Student: The target is an X-Tfes XVIPCD domain-containing protein from Xanthomonadaceae, with this sequence: MRIDPPGHVGNALFHDAQRGVHAQDARAGRTPDQHSAQLSGSLASEMHAAGGQRIDAVMMSPDAARTFAVQGRVDDPAQLRVSMETMTAMNTPLEQSSQRVAENAARQSVALEQQQSQTQQQQQGARAMG

The starting minibinder is: SREERRFFALNILLDIYKGEPLKDYYQLTDELKKIVDEFRKELNKVKNDKKKAYKLIKKYMKKVLQ

A model of the two together, with the target as the first chain:
Amino acid sequence: MRIDPPGHVGNALFHDAQRGVHAQDARAGRTPDQHSAQLSGSLASEMHAAGGQRIDAVMMSPDAARTFAVQGRVDDPAQLRVSMETMTAMNTPLEQSSQRVAENAARQSVALEQQQSQTQQQQQGARAMG
Amino acid sequence: SREERRFFALNILLDIYKGEPLKDYYQLTDELKKIVDEFRKELNKVKNDKKKAYKLIKKYMKKVLQ
């Protein structure tokens, strides 16, 4: 399990995704396997990139070609929803998904630091005018 | 299953509501397509009013789930 390491949000997302994917496997009469784990990692990576902190539901399109993960209620227009092509997601190695979570977290940290620096410069400029 | 088709219709409603490209609309049943088409027409009438648009998608999500 390579998705575990970088942060508790990534671990929580993977656990949530795995629960939803295992439920879908059970409905289809399938035993979870490596593809199930890889799909779970892919959905966690996508939700993390979208700024999500949990996955409340995992669903598939009728032809199973796309898999969705939802934060919130499926009937709430304000939900946070992500999706991937099922075959792509099932075939993405867990290591790749773990790396994407780490890279996204690093980008979010850099973006936050830049936003904070911009705010400080604007506040200092406003006081200088006064 | 019926649950999967209804969930997929909810996703199509959300795509329309958010102005995103439609994906695989053709997987809907004829009944669900009619509901989605009605929503699209009604949303176009009120698209500049966020409160009316929100009420509209909640109404049509309920229709899909029945």

Tutor: Every structure and effect we discuss comes from a computer prediction, not a measurement.

Student: The binder's M61, in helix 3, rests against the target's D75 and P77. Is the M61F variant predicted to bind worse than the starting design?

Tutor: Yes, worse, so the start remains our working design. Phenylalanine keeps both contacts and adds the target's D76, but the binder's L10 and Y17 lose their packing, and its K58 loses a hydrogen bond. The rigid ring may displace its neighbours.

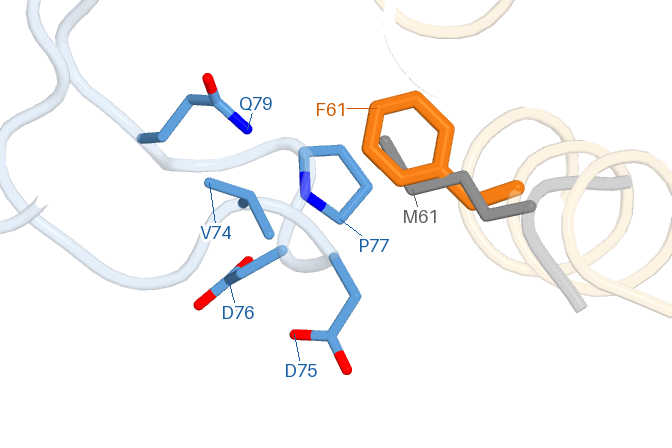
M61F near the target's D75, D76 and P77, with the old side chain gray, the new one orange and target residues blue. Here and below, any dashes link polar atoms that lie close in one sampled model; only those that persist from model to model count as bonds in the text.

Student: The binder's loop residue Q27 touches the target's P62 and D63, hydrogen bonding to D63's side chain and backbone. Does Q27M raise, lower or preserve predicted binding?

Tutor: It preserves it, and the working design stays unchanged. Methionine touches the same residues without hydrogen bonding, which suggests those bonds bring little net benefit.

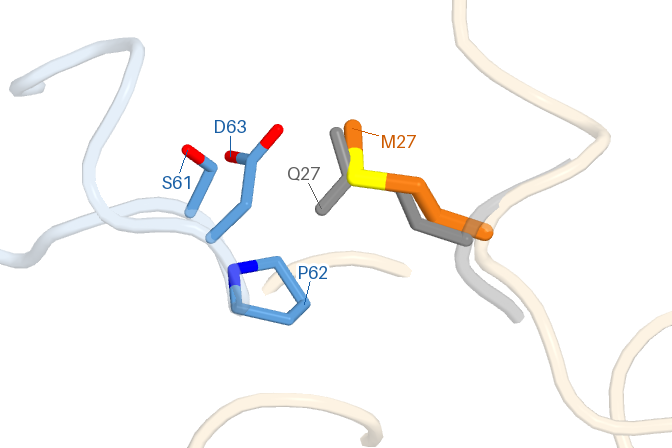
Q27M beside the target's S61, P62 and D63.

Student: Does the binder bind better with Q27G, which removes that side chain from beside P62 and D63?

Tutor: Yes, it is predicted to, and this becomes the working design. Glycine makes no lasting contact, but the binder shifts. Its E3 reaches the target's M59 and V74, and its R6 reaches D75, while its L10, L14 and Y17 give up some packing. The benefit may come from this repositioning.

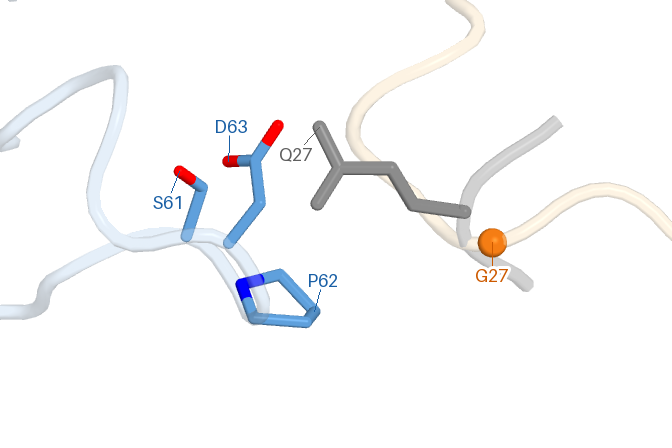
Q27G beside the target's S61, P62 and D63.

Student: The binder's S1 grazes the target's R27, its E4 forms a salt bridge with that arginine, and its Y54 touches the target's P77 and A78. Should I expect S1E, E4K and Y54L together to leave binding intact or change it?

Tutor: Expect a large change for the worse, so none is kept. The variant cannot be placed reliably on the target. Putting lysine near arginine could cause repulsion, but no single mutation can be blamed.

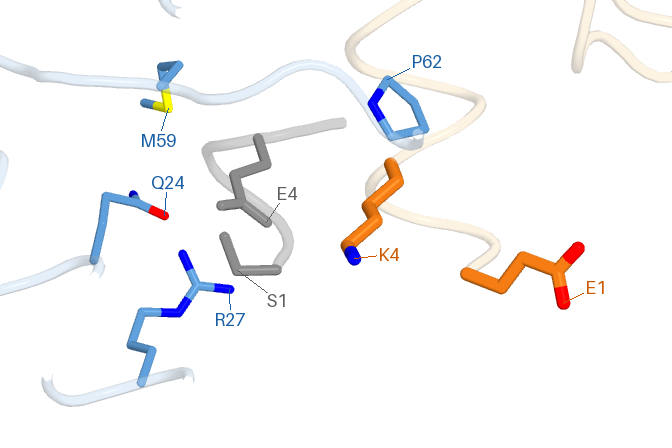
E4K and S1E, overlaid on the working design's pose, near the target's Q24, R27, M59 and P62.

Student: The binder's N11, in helix 1, touches the target's F68 and hydrogen bonds to R81. In the binder's loop, Y26 grazes the target's P62 and G27 has no stable partner. Do N11F, Y26E and G27L leave binding intact?

Tutor: Yes, and they improve predicted binding, so all three join the working design. The pose shifts, and F11 nestles among the target's M59, F68, V70, V74 and R81. L27 meets P62 and D63, while E26 holds no contact. Covering that largely hydrophobic patch plausibly helps, though this variant doesn't separate the mutations.

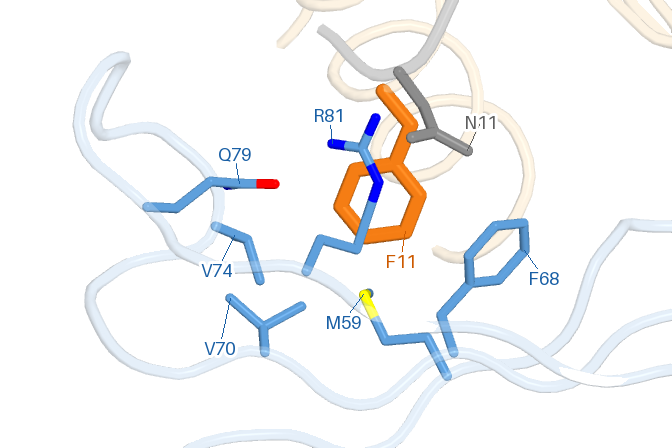
N11F among the target's M59, F68, V70, V74 and R81.

Student: The binder's M61 still lies against the target's D75 and P77. Is the M61K variant worse than the working design?

Tutor: Yes, its predicted binding is far worse, so methionine stays. Lysine forms a salt bridge with D75 but leaves P77, and the binder's L10 and F11 lose the target's V74. The charge pair apparently cannot replace nonpolar packing.

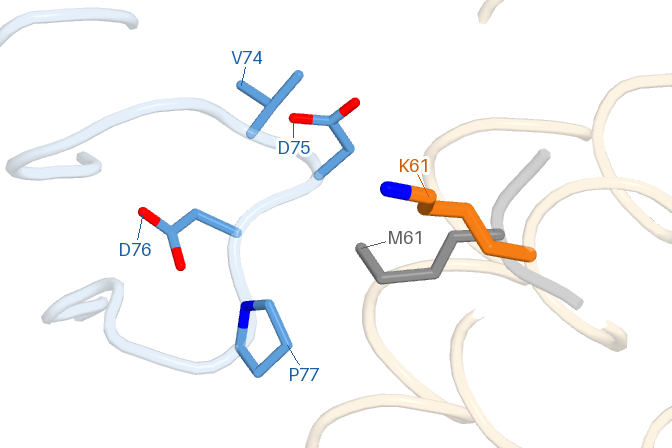
M61K beside the target's V74, D75, D76 and P77.

Student: The binder's E4 now grazes the target's Q24 and R27, its F7 covers M59 and V74, and its L27 meets P62 and D63. Do E4K, F7Y and L27K raise, lower or preserve binding?

Tutor: They lower predicted binding sharply and are dropped. K4 brushes the target's M60, S61 and P62, Y7 keeps the same partners, and K27 forms a salt bridge with D63 but loses P62. Losing that proline contact may matter, although the other mutations could contribute.

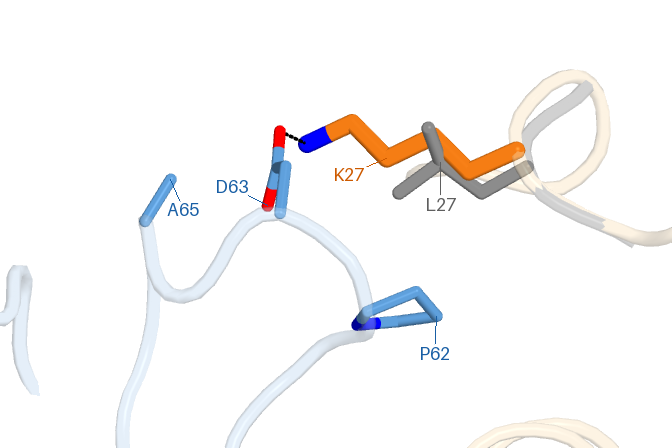
L27K near the target's P62, D63 and A65.

Student: In helix 3, the binder's Y54 leans on the target's P77. Is binding better with Y54M?

Tutor: No, it is predicted to be about the same, and tyrosine stays. Methionine also reaches P77, though the binder's K58 loses that contact. An aromatic ring seems unnecessary here.

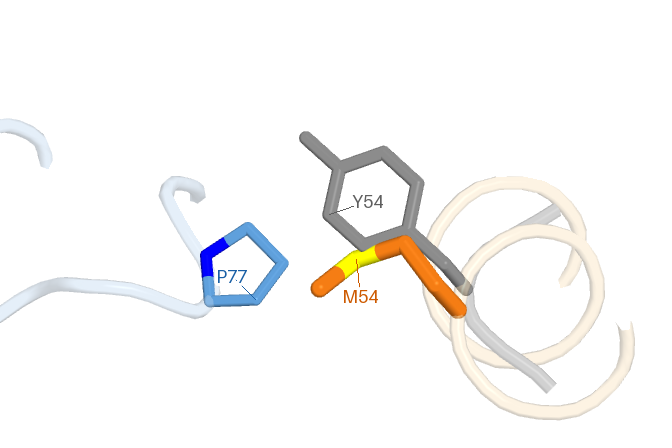
Y54M beside the target's P77.

Student: The binder's F11 sits among the target's M59, F68, V70, V74 and R81. Should I expect F11E to leave binding intact or change it?

Tutor: Expect a change for the worse, so F11 remains. Glutamate gains a salt bridge and a backbone hydrogen bond with R81 and keeps M59 and F68, but loses V70 and V74. Covering the valines seems more valuable than pairing with the arginine.

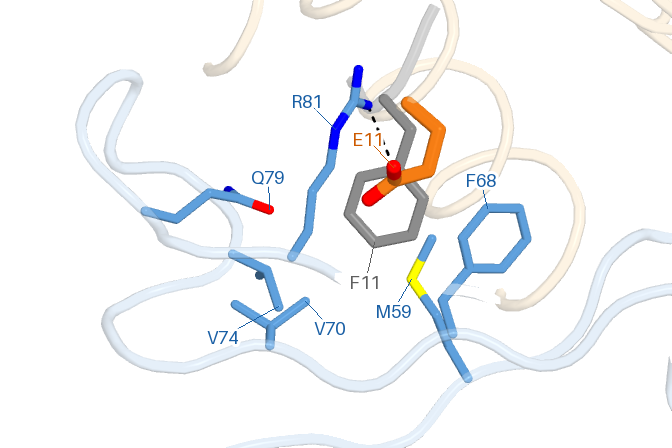
F11E among the target's M59, F68, V70, V74 and R81.

Student: The binder's K58, in helix 3, lies against the target's P77. Does K58R leave binding intact?

Tutor: Yes, predicted binding is essentially untouched, and lysine stays. Arginine makes the same contact, probably because either long side chain can lie along the proline.

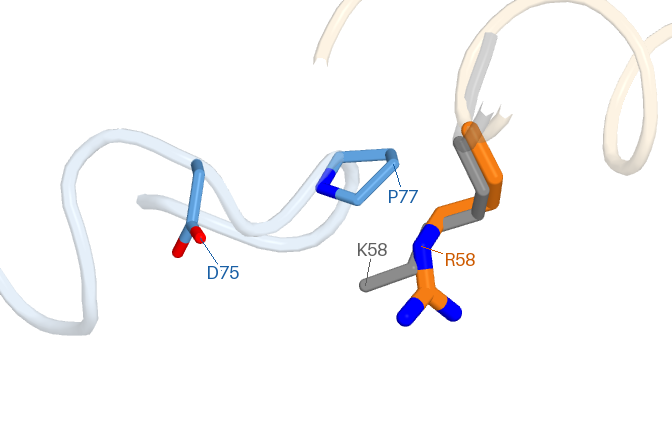
K58R near the target's D75 and P77.

Student: The binder's L27 rests on the target's P62 and D63. Is the L27H variant worse at binding than the working design?

Tutor: Yes, far worse in the prediction, so leucine is retained. Histidine keeps both partners and adds a hydrogen bond to D63. This spot may prefer a nonpolar side chain, but the contacts don't explain so large a drop.

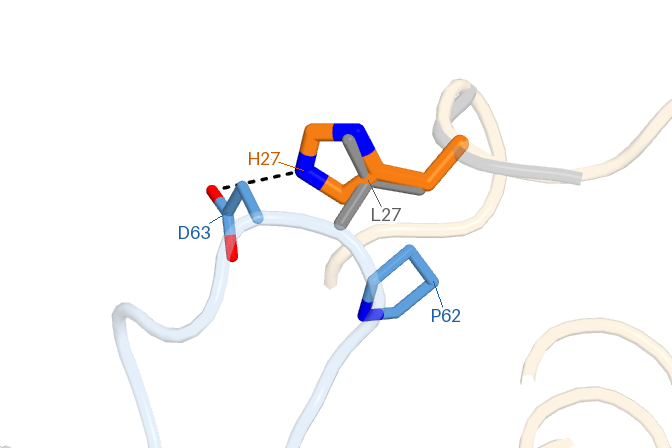
L27H beside the target's P62 and D63.

Student: In helix 1, the binder's F8 contacts the target's S61, P62 and F68. Does F8P raise, lower or preserve binding?

Tutor: It greatly lowers predicted binding and is discarded. Proline reaches only P62, while the binder's R5 loses P62 and its F11 loses V74. Besides covering less surface, proline lacks a backbone amide hydrogen and may distort the helix.

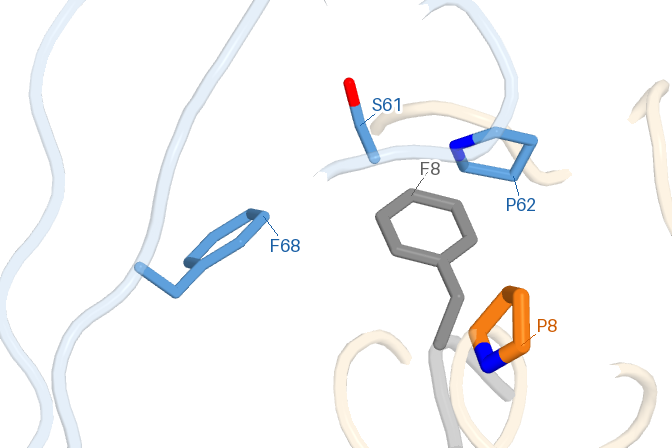
F8P near the target's S61, P62 and F68.

Student: On the same helix, L10 touches the target's V74 and D75. Does the binder do better with L10A?

Tutor: No, modelled binding is about the same, and leucine stays. Alanine has no persistent contact. Elsewhere, the binder's F11 gains a backbone hydrogen bond to the target's R81, and its K23 and D24 engage R66. Either leucine contributes little or these gains compensate.

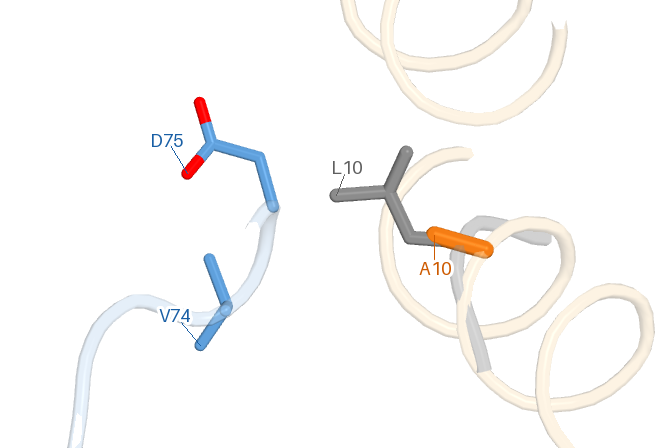
L10A beside the target's V74 and D75.

Student: Back at the binder's L27, against the target's P62 and D63, should I expect L27M to change binding?

Tutor: Yes, the predicted change is for the worse, so we keep leucine. Methionine touches the same residues, leaving no obvious explanation in the contacts. Leucine's branched, less flexible shape may fit better.

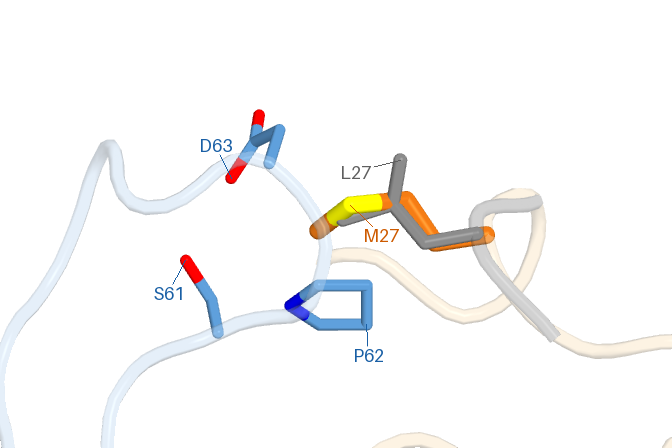
L27M beside the target's S61, P62 and D63.

Student: Does F8M, which replaces the binder's ring against the target's S61, P62 and F68, leave binding intact?

Tutor: Yes, computed binding is essentially unchanged, and the working design keeps F8. Methionine reaches all the same partners, suggesting that a large hydrophobic residue suited to a helix is enough.

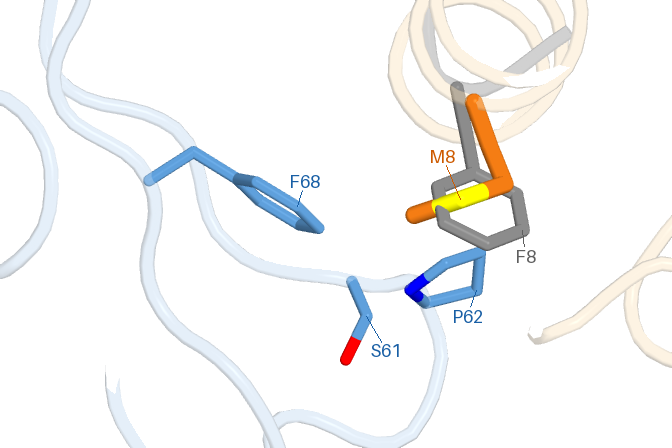
F8M near the target's S61, P62 and F68.

Student: The binder's F11 spans the target's M59, F68, V70, V74 and R81. Is the F11L variant worse at binding?

Tutor: Yes, it is predicted to be worse and isn't adopted. Leucine holds M59, F68 and R81 but, like glutamate, misses both valines. This position seems to need reach as well as hydrophobicity.

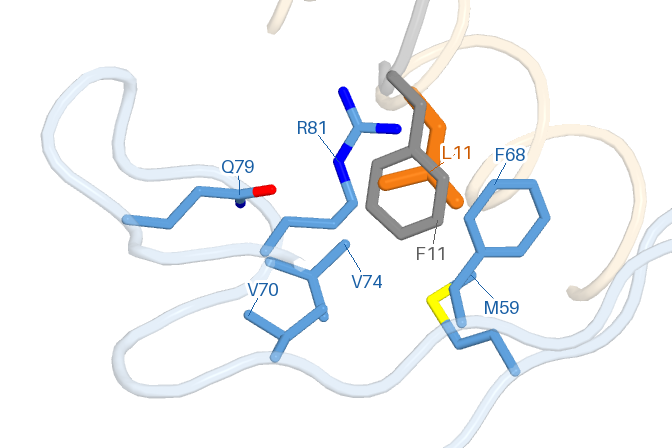
F11L among the target's M59, F68, V70, V74 and R81.

Student: The binder's I57, in helix 3, sits against the target's P77. Does I57W raise, lower or preserve binding?

Tutor: It lowers predicted binding, so isoleucine stays. Tryptophan touches the target's D75 as well as P77, but the binder's Y54 and K58 both lose P77. The bulky ring probably crowds them away.

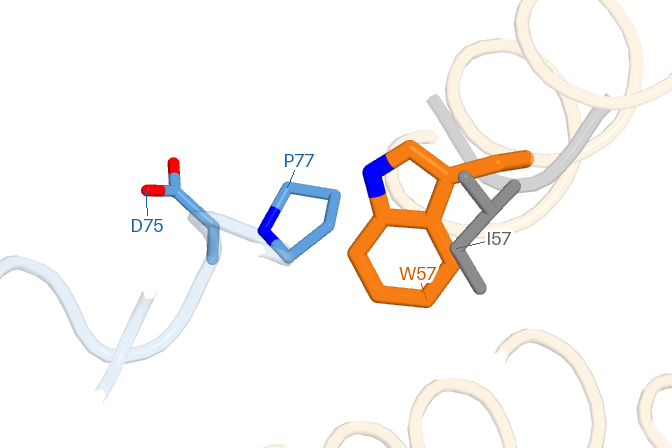
I57W beside the target's D75 and P77.

Student: The binder's K18, in helix 1, only brushes the target's P77 and Q79. Is binding better with K18R?

Tutor: Yes, predicted binding improves, and R18 enters the working design. Arginine hydrogen bonds to the backbone of both residues, and the binder's F11 gains a backbone hydrogen bond to the target's R81. The broad guanidinium group can likely bridge carbonyls that lysine's single amine cannot.

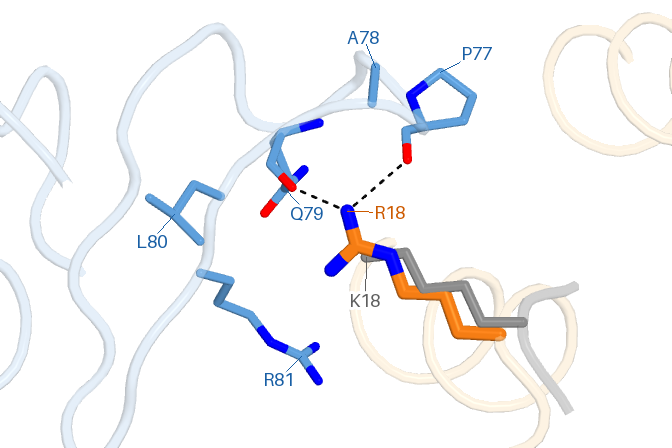
K18R alongside the target's P77, A78, Q79, L80 and R81.

Student: The binder's R5 touches the target's P62, and its F8 covers S61, P62 and F68. Its K58 meets P77 and hydrogen bonds to D75's backbone, close to the target's similarly charged R73. Do R5S, F8T and K58N leave binding intact?

Tutor: No, they impair predicted binding and aren't kept. S5 loses steady contact, T8 reaches only P62, and N58 keeps P77 without the hydrogen bond or the like-charge pairing. The binder's F11 also loses V74. The lost coverage at position 8 resembles F8P and may contribute, but these effects aren't separated.

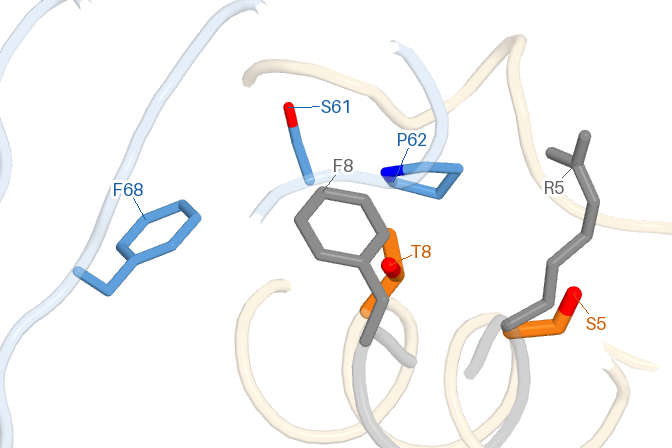
F8T and R5S near the target's S61, P62 and F68.

Student: Which design comes out best overall?

Tutor: The one carrying N11F, K18R, Y26E and Q27L, with position 27 reached by way of glycine. It is predicted to bind far better than the start, with a confidently modelled interface. Its sequence is: SREERRFFALFILLDIYRGEPLKDYELLTDELKKIVDEFRKELNKVKNDKKKAYKLIKKYMKKVLQ

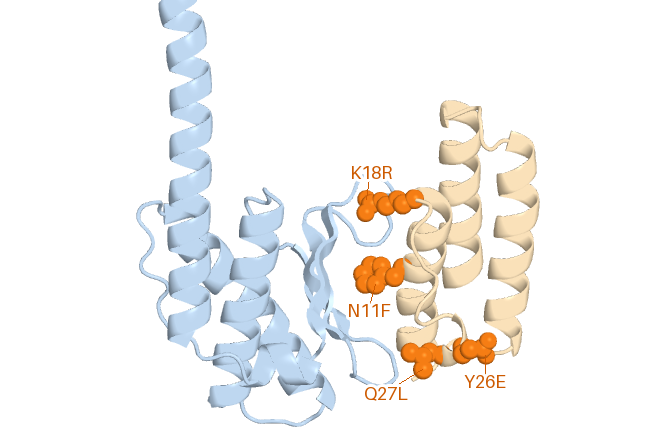
The final complex, with the target pale blue, the binder pale orange and side chains that differ from the start as orange spheres.

Student: What does this target want from a binder?

Tutor: The predictions favor hydrophobic coverage of the target's M59, F68, V70 and V74 by helix 1. Phenylalanine at binder position 11 spans that patch, flanked by F7 and a large nonpolar residue at 8, either phenylalanine or methionine. Arginine at 18 adds hydrogen bonds to the target's loop backbone.

In the final setting, they favor leucine at binder position 27 against the target's P62 and D63. Around the target's P77, they prefer the binder's I57 and M61 to bulkier aromatic replacements. Binder positions 10, 54 and 58 tolerate the single mutations tried.

They disfavor proline at position 8, shorter side chains at 11, and trading nonpolar contact for charge pairs. Variants that make that trade to form a salt bridge with the target's D63, D75 or R81 are all predicted to bind worse.